Biochemist: An isoleucine sits on a loop of our target, the ribonuclease P protein component from an Acidimicrobiaceae bacterium, with a nanobody modelled against it. Both chains are numbered sequentially, without antibody numbering.

The target is: MPSSKRSSPFVSLIKSLVKRKDFLVLQRDGQRVRRGPIQVQFLSSIKSEDVNSVFVGYAISRNVGSAVFRNKIRRQLREIMSQIYKSDADFPKGNYLVRVFPNIKKKSFLEMNTAVNEVINELKKNGI

The starting nanobody is: QVQLQESGGGVVGPGGSLRLACAFSGRTFSKYHMAWFRQTPGEERDFVAAIYGRGGSTSYGDFVEGRFTITRDNAKNTVNLQMNFLKPEDTADYYCAARRVFSSSPSGFYWGQGTQVTVSS

Predicted starting complex, target first:
Amino acid sequence: MPSSKRSSPFVSLIKSLVKRKDFLVLQRDGQRVRRGPIQVQFLSSIKSEDVNSVFVGYAISRNVGSAVFRNKIRRQLREIMSQIYKSDADFPKGNYLVRVFPNIKKKSFLEMNTAVNEVINELKKNGI
Amino acid sequence: QVQLQESGGGVVGPGGSLRLACAFSGRTFSKYHMAWFRQTPGEERDFVAAIYGRGGSTSYGDFVEGRFTITRDNAKNTVNLQMNFLKPEDTADYYCAARRVFSSSPSGFYWGQGTQVTVSS
Repeated sequence: MPSSKRSSPFVSLIKSLVKRKDFLVLQRDGQRVRRGPIQVQFLSSIKSEDVNSVFVGYAISRNVGSAVFRNKIRRQLREIMSQIYKSDADFPKGNYLVRVFPNIKKKSFLEMNTAVNEVINELKKNGI
Repeated sequence: QVQLQESGGGVVGPGGSLRLACAFSGRTFSKYHMAWFRQTPGEERDFVAAIYGRGGSTSYGDFVEGRFTITRDNAKNTVNLQMNFLKPEDTADYYCAARRVFSSSPSGFYWGQGTQVTVSS
């Protein structure tokens, strides 16, 4: 893809939240929004190079299920977040900690997708 | 409207210290990240330090190397930057910045007018 033309790799990708201090800040100060077994903690970025980016980290504790199950859930949630991001120009830019609770075992992919969409929509309302 | 007013800039020798202050008014202070940036003519603003929302978690630019400390006083609606062991490379205009903690917009910064720091022999 041409680097200077109509497409920019920057606008199409969610980035991984990797630094331990960024997880800690989200845990302390992030806005919590929950729908069923899915909770998001959200905080805007303050560094100028990050303000147009979406960073996502996932916290899925051992009590949710086996390692295989937790990896499946993580993969499904990553796909859901990516699809919403690609289809929604108003996806809130910032830092996300996605947390999952054991009741996720009772939810279909469609129900998880609905829950995540509701979380994103609530964040938009709160972000004025 | 958010209003920011910096103070405390000046001229010091290498190795010296300065304390910058920023007064915040017009909105609820606890709903804003506070930060300091710096800029030399013709260059982009460099991130210096941030203090996050109500929790007081902090972050610093790599060049700070432990020499600066950002603090906020929610009772006085001020943020301070203590700058120690100043180097000639720290010479710049220093800007206070604020951004809503839950802003979804990439353009949601408020800026002060800046205060000059000059480190010269």

Structural biologist: That is target Ile46, and the site also takes in the strand bearing Leu43 and Ser44 and the helix bearing Val25, Arg28 and Asp29. All structures and outcomes here are computed, not measured. Each design modifies the incumbent, our best nanobody so far, and is compared with it.

Biochemist: Tighter or looser binding after Ala35Leu with Phe109Ile?

Structural biologist: Looser, by prediction. Ala35 in CDR1 and Phe109 in CDR3 both rest against target Ile46, and Phe109 also reaches target Val51. The variant cannot be placed reliably. Enlarging one side chain while shrinking the other may spoil their fit around the isoleucine.

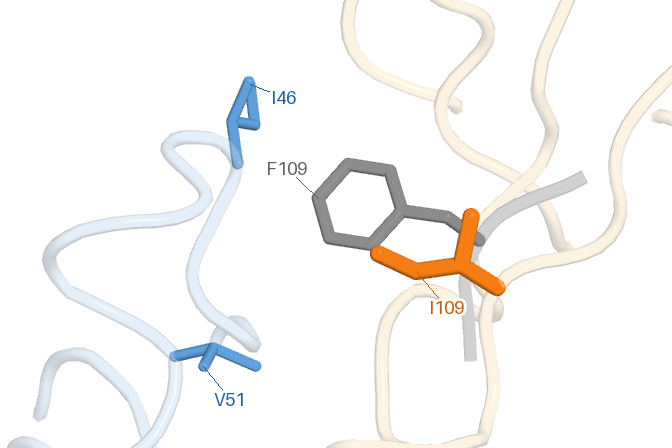
Phe109Ile near target Ile46 and Val51, with the old side chain gray, the new one orange and target residues blue. The close-ups each come from a single predicted structure, whose polar contacts are dashed; the description keeps to bonds found in a majority of the models.

Biochemist: What happens to binding in the Gly55Glu, Ser57Met variant?

Structural biologist: It likely goes down. In CDR2, the Gly55 backbone hydrogen-bonds to target Asp29, while Ser57 bonds to target Arg28 and touches Val25. No dependable pose emerges. Glutamate could be repelled by Asp29, and methionine lacks serine's hydroxyl, so either might be responsible.

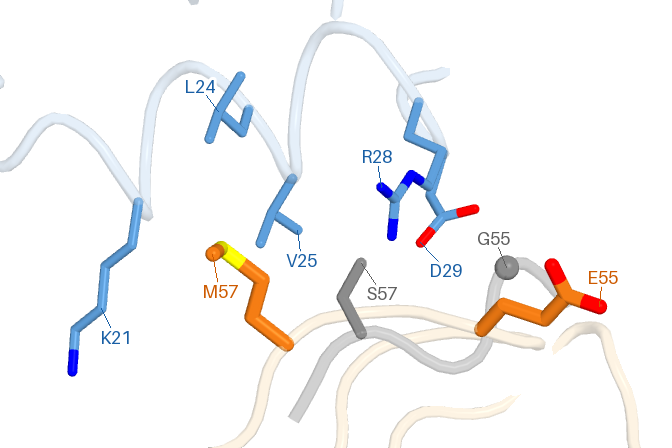
Ser57Met and Gly55Glu near target Val25, Arg28 and Asp29.

Biochemist: What's the binding outcome of Tyr52Trp with Pro106Leu?

Structural biologist: A predicted reduction. Tyr52 in CDR2 lies against target Val25 and Ile46, and Pro106 in CDR3 against target Val51 and Asn52. The variant's placement is uncertain. Both replacements are hydrophobic but larger, and may not fit.

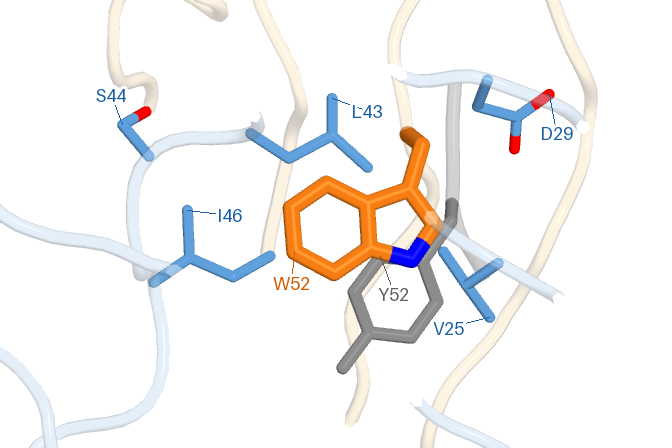
Tyr52Trp near target Val25, Leu43 and Ile46.

Biochemist: Might the Ala35Phe variant be expected to bind the target more poorly?

Structural biologist: Yes, poorer binding is expected. This substitution alone leaves no credible pose. Alanine's methyl group already meets target Ile46, so I infer there is little room for a ring, or perhaps for the earlier leucine.

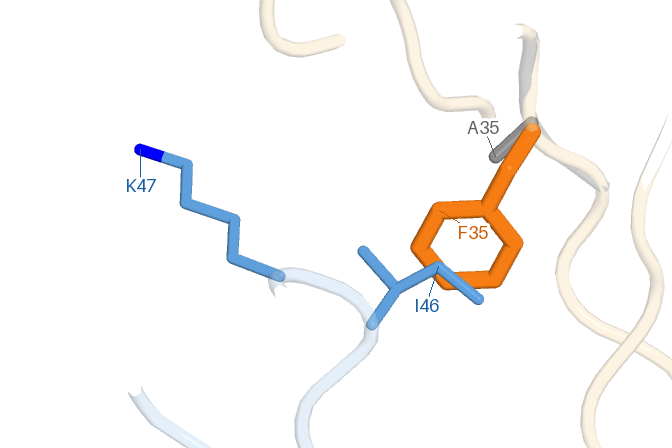
Ala35Phe laid onto the earlier design's pose, beside target Ile46 and Lys47.

Biochemist: What happens to binding if we go with His33Leu and Ser103His?

Structural biologist: Predicted binding gets weaker. His33 in CDR1 touches target Leu43 and Ile46 and hydrogen-bonds to Ser44, which leucine's side chain cannot do. Ser103 in CDR3 only grazes target Phe42, Ser44, Lys93 and Gly127. Without a trustworthy pose, the cause stays open.

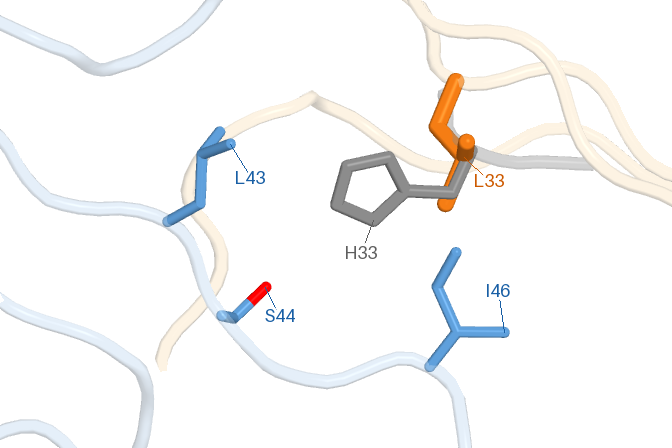
His33Leu beside target Leu43, Ser44 and Ile46.

Biochemist: Tighter or looser after Arg54Ser with Ser103Thr?

Structural biologist: Tighter, the prediction says, so this becomes the incumbent. CDR2 position 54 brushes target Asp29 before and after. Thr103 keeps light contact with target Phe42, Ser44 and Lys93, though not Gly127. These contacts don't explain the gain, and neither substitution can claim it alone.

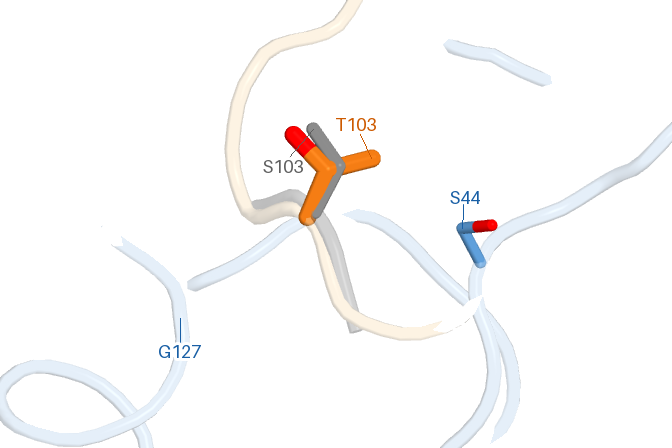
Ser103Thr near target Ser44 and Gly127.

Biochemist: What happens to binding in the Pro106Ile variant?

Structural biologist: It likely goes down. Proline leans on target Val51, whereas isoleucine finds no lasting contact. Binder Arg100 gains contact with target Ile128, apparently without compensating. Proline's ring restricts the backbone and may help shape CDR3.

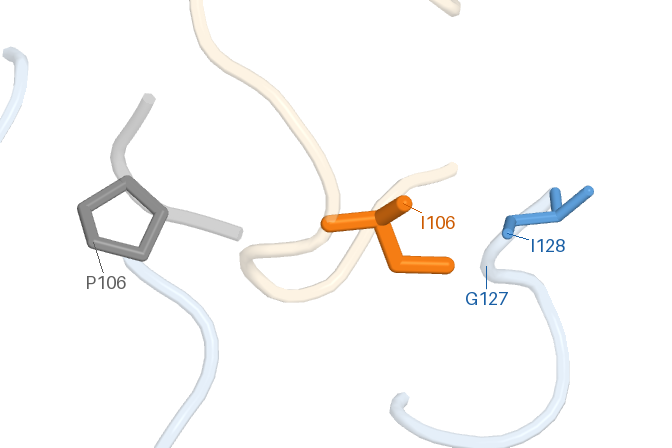
Pro106Ile with the old binder laid onto the new pose, showing target Gly127 and Ile128.

Biochemist: What's the binding outcome of Ser54Tyr?

Structural biologist: A large predicted reduction, with no convincing pose. Serine only skims target Asp29, so there is little contact to lose. More plausibly, the bulky ring is hard to accommodate in this CDR2 turn.

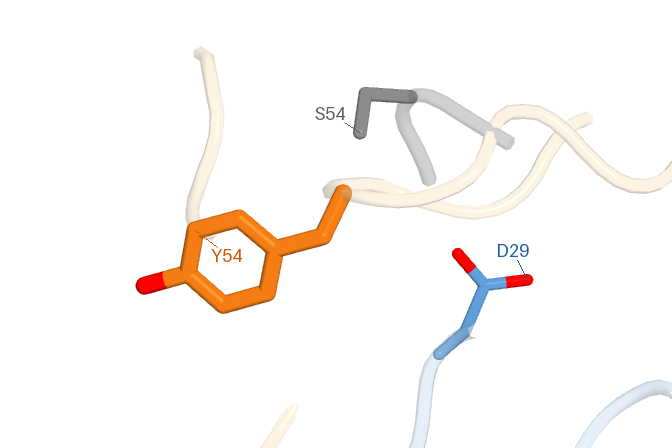
Ser54Tyr beside target Asp29.

Biochemist: Might Pro106Ala with Phe109Tyr be expected to bind more poorly?

Structural biologist: Yes, much poorer binding is expected. Both original residues touch target Val51, and Phe109 also covers target Ile46. The variant has no reliable placement. Alanine could loosen the loop, while tyrosine brings a polar hydroxyl to a greasy patch.

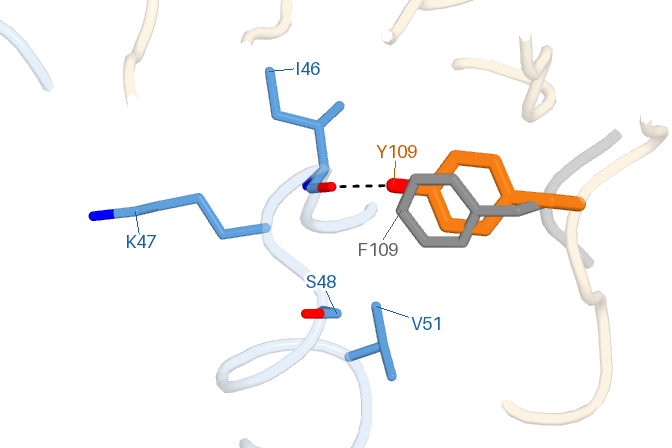
Phe109Tyr near target Ile46, Lys47 and Val51.

Biochemist: What happens if we go with His33Asp and Pro106Gly?

Structural biologist: Nothing really; predicted binding is roughly unchanged, and the incumbent stays. His33's bonds to target Ser44 and contact with Ile46 disappear, as does Pro106's contact with target Val51. Neither replacement engages steadily, and the pose shifts. Binder Arg100 and Val101 lose their backbone bonds to Ser44, while the Thr103 backbone gains one and the Gly56 backbone bonds to target Asp29. Gains may be offsetting losses.

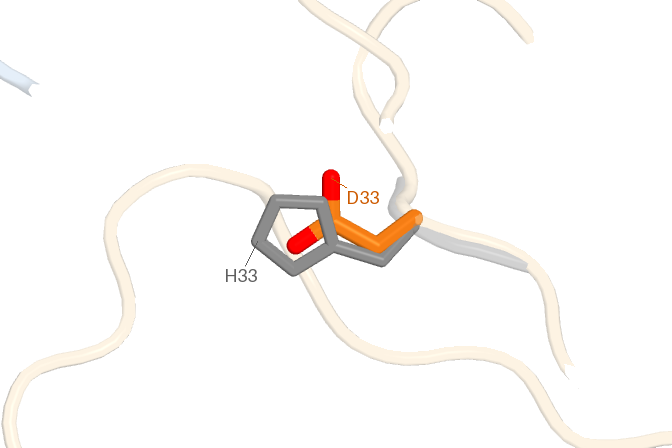
His33Asp with the old binder laid onto the new pose, and no target residue close enough to draw.

Biochemist: Tighter or looser after Tyr52Ala with Phe102Lys?

Structural biologist: Far looser, by prediction. Tyr52 covers target Val25 and Ile46, and Phe102 in CDR3 covers target Gly30, Gln31 and Leu43. The variant cannot be positioned with confidence. Swapping broad rings for a methyl group and a flexible, charged chain probably sacrifices close packing.

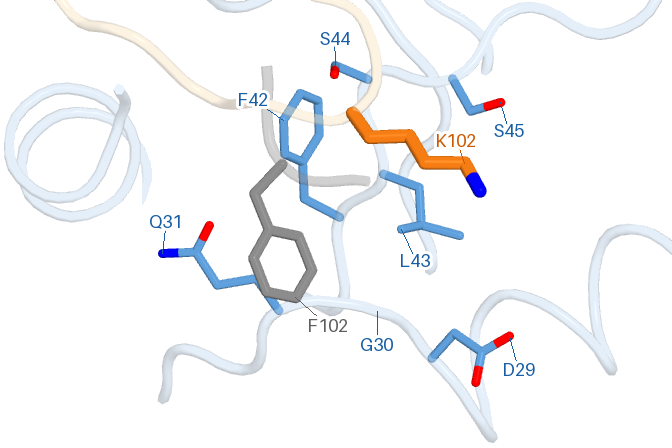
Phe102Lys near target Gly30, Gln31 and Leu43.

Biochemist: What happens to binding in the Arg99Met, Val101Gly variant?

Structural biologist: It likely goes down sharply. In CDR3, Arg99 hydrogen-bonds to the target Ser45 backbone and touches Val51, while the Val101 backbone bonds to target Ser44. No dependable pose remains. Methionine cannot donate arginine's hydrogen bond, and glycine may make the backbone too mobile.

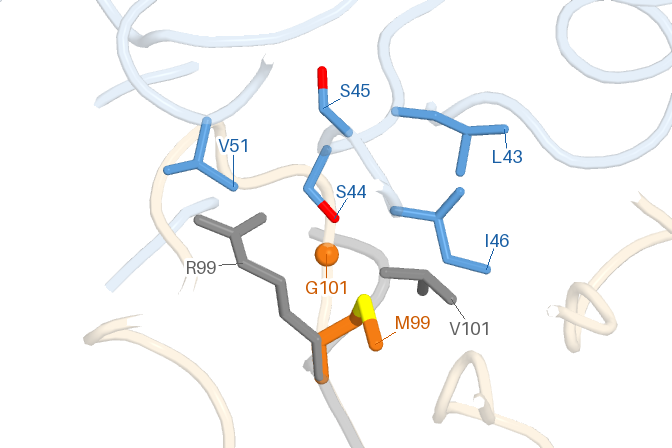
Arg99Met and Val101Gly laid onto the earlier design's pose, near target Ser44, Ser45 and Val51.

Biochemist: What's the binding outcome of His33Asp alone?

Structural biologist: A predicted improvement, and it is carried forward. Again histidine's contacts with target Ser44 and Ile46 vanish, aspartate makes no stable replacement, and the pose shifts, releasing binder Arg100 and Val101 from Ser44. Now the binder's Gly56 backbone bonds to target Asp29, Ser104 bonds to the target Gly127 backbone, and Pro106 meets target Ser45. The benefit seems to come from the new seating. Comparison with the earlier pair suggests Pro106Gly cancels it.

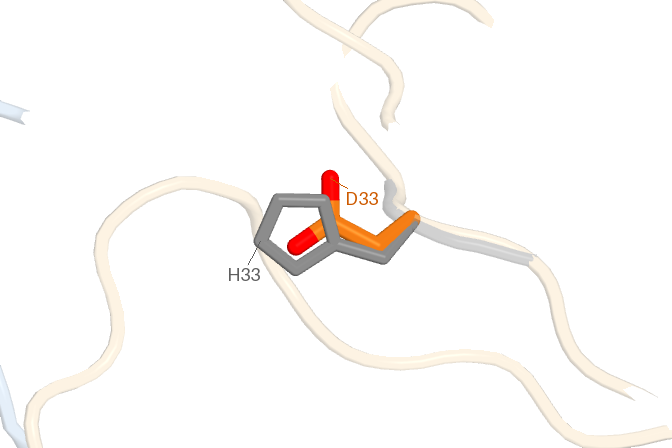
His33Asp with the old binder laid onto the new pose, and no target residue within drawing range.

Biochemist: Might the Ser54Ile variant be expected to bind more poorly?

Structural biologist: Yes, poorer binding is expected. Serine brushes target Arg28 and Asp29, isoleucine only Asp29, and binder Pro106 loses contact with target Ser45. Taken with tyrosine and the original arginine, this suggests a small residue suits position 54.

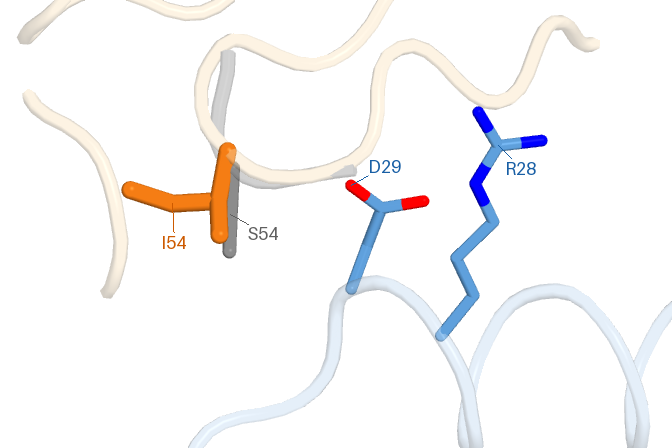
Ser54Ile near target Arg28 and Asp29.

Biochemist: What happens if we go with Arg99Pro and Phe102Asn?

Structural biologist: Predicted binding gets much weaker. Arg99 now hydrogen-bonds to target Ser44 and the Ser45 backbone, and Phe102 lies over target Gly30 and Gln31. The variant's pose is unresolved. Proline cannot supply those bonds and asparagine offers less surface, so both could contribute.

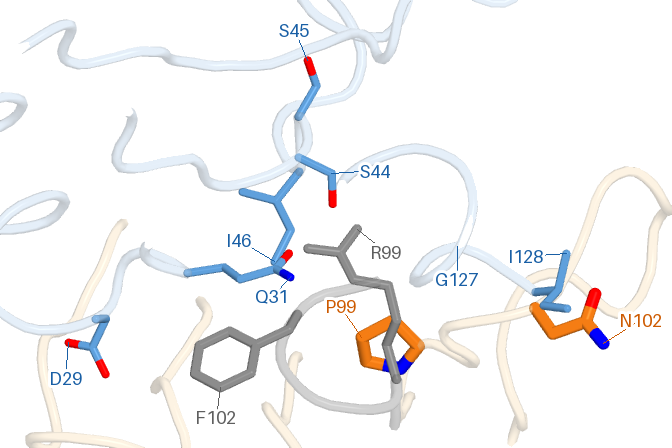
Phe102Asn and Arg99Pro laid onto the earlier design's pose, near target Gln31, Ser44 and Ser45.

Biochemist: Tighter or looser after Gly56Asp with Ser105Asn?

Structural biologist: Far looser, the prediction says. CDR2's Gly56 has a backbone bond to target Asp29, whereas aspartate only grazes Arg28 and Asp29. In CDR3, Ser105's faint contact with target Ser44 is lost. Binder Ser54 gains a bond to the Asp29 backbone, seemingly too little. I suspect repulsion between the aspartates, though that substitution is not isolated.

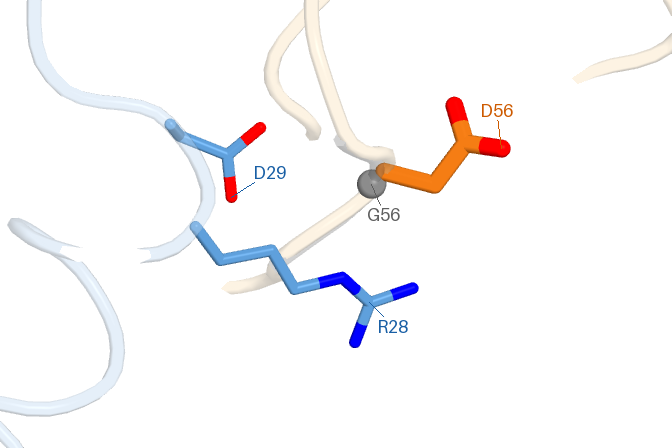
Gly56Asp beside target Arg28 and Asp29.

Biochemist: What happens to binding in the Tyr52Phe, Gly55Ser variant?

Structural biologist: It likely goes down steeply. Tyr52 now sits against target Val25, Asp29 and Leu43, and the Gly55 backbone bonds to target Arg28 and Asp29. No reliable pose emerges. Tyrosine's hydroxyl may matter beside this partly polar surface, but the contacts don't account for so large a loss.

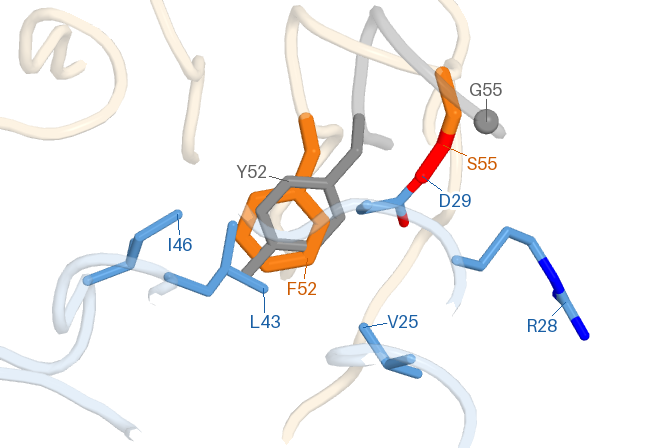
Tyr52Phe and Gly55Ser near target Val25, Arg28, Asp29 and Leu43.

Biochemist: What's the binding outcome of Gly55Arg with Thr103Trp?

Structural biologist: A predicted improvement, and both are kept. Arg55 preserves the backbone bonds to target Arg28 and Asp29 and adds packing against both, its positive charge plausibly suiting the aspartate. Trp103 retains the backbone bond to target Ser44 and spreads over target Asn126, Gly127 and Ile128. Binder Pro106 gains contact with target Lys93, while Ser104 leaves target Pro92. Either substitution could contribute, since both add surface while keeping existing bonds.

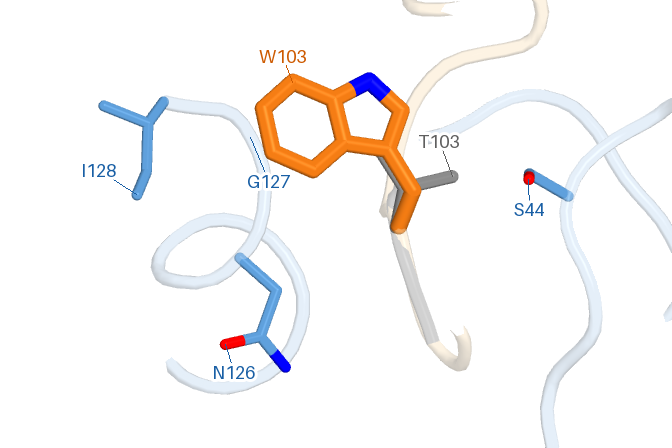
Thr103Trp near target Ser44, Asn126, Gly127 and Ile128.

Biochemist: Which design comes out best overall?

Structural biologist: That last one, carrying His33Asp, Arg54Ser, Gly55Arg and Ser103Trp relative to the start. It is predicted to bind far better than the starting nanobody, with a confidently modelled interface.

Its sequence is: QVQLQESGGGVVGPGGSLRLACAFSGRTFSKYDMAWFRQTPGEERDFVAAIYGSRGSTSYGDFVEGRFTITRDNAKNTVNLQMNFLKPEDTADYYCAARRVFWSSPSGFYWGQGTQVTVSS

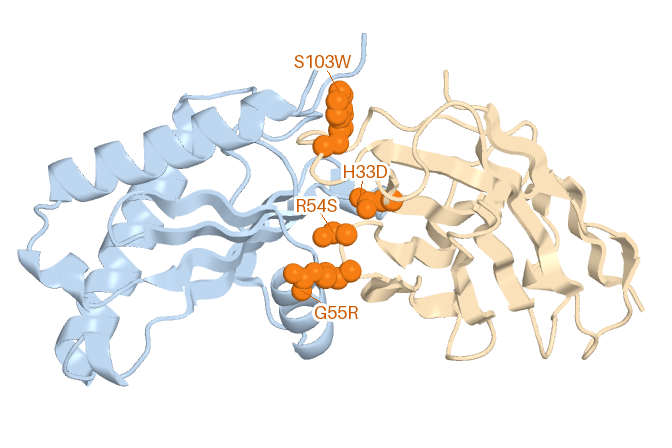
The whole final complex, with the target pale blue, the binder pale orange and side chains that differ from the start as orange spheres.

Biochemist: So what does this target want from a binder?

Structural biologist: The predictions favor hydrogen bonds at target Asp29 and Ser44, surrounded by aromatic packing. Binder Arg55, Gly56 and Ser57 engage Asp29 through their backbones, while Arg99 and the Trp103 and Ser105 backbones hold Ser44. Rings suit the neighboring surfaces: Tyr52 on target Val25 and Leu43, Phe47 and Phe109 on target Ile46, Phe102 on target Gly30 and Gln31, and Trp103 on the target's C-terminus. Framework Asp62 adds salt bridges to target Lys19 and Lys47, although framework Asp46 remains near the like-charged target Glu49.

They also favor proline at binder position 106, small residues at 35 and 54, and aspartate at 33, apparently for the pose it permits. Less certainly, because the evidence comes from paired substitutions, they argue against acidic residues at 55 or 56 and against replacing Arg99 or the rings at 52, 102 and 109.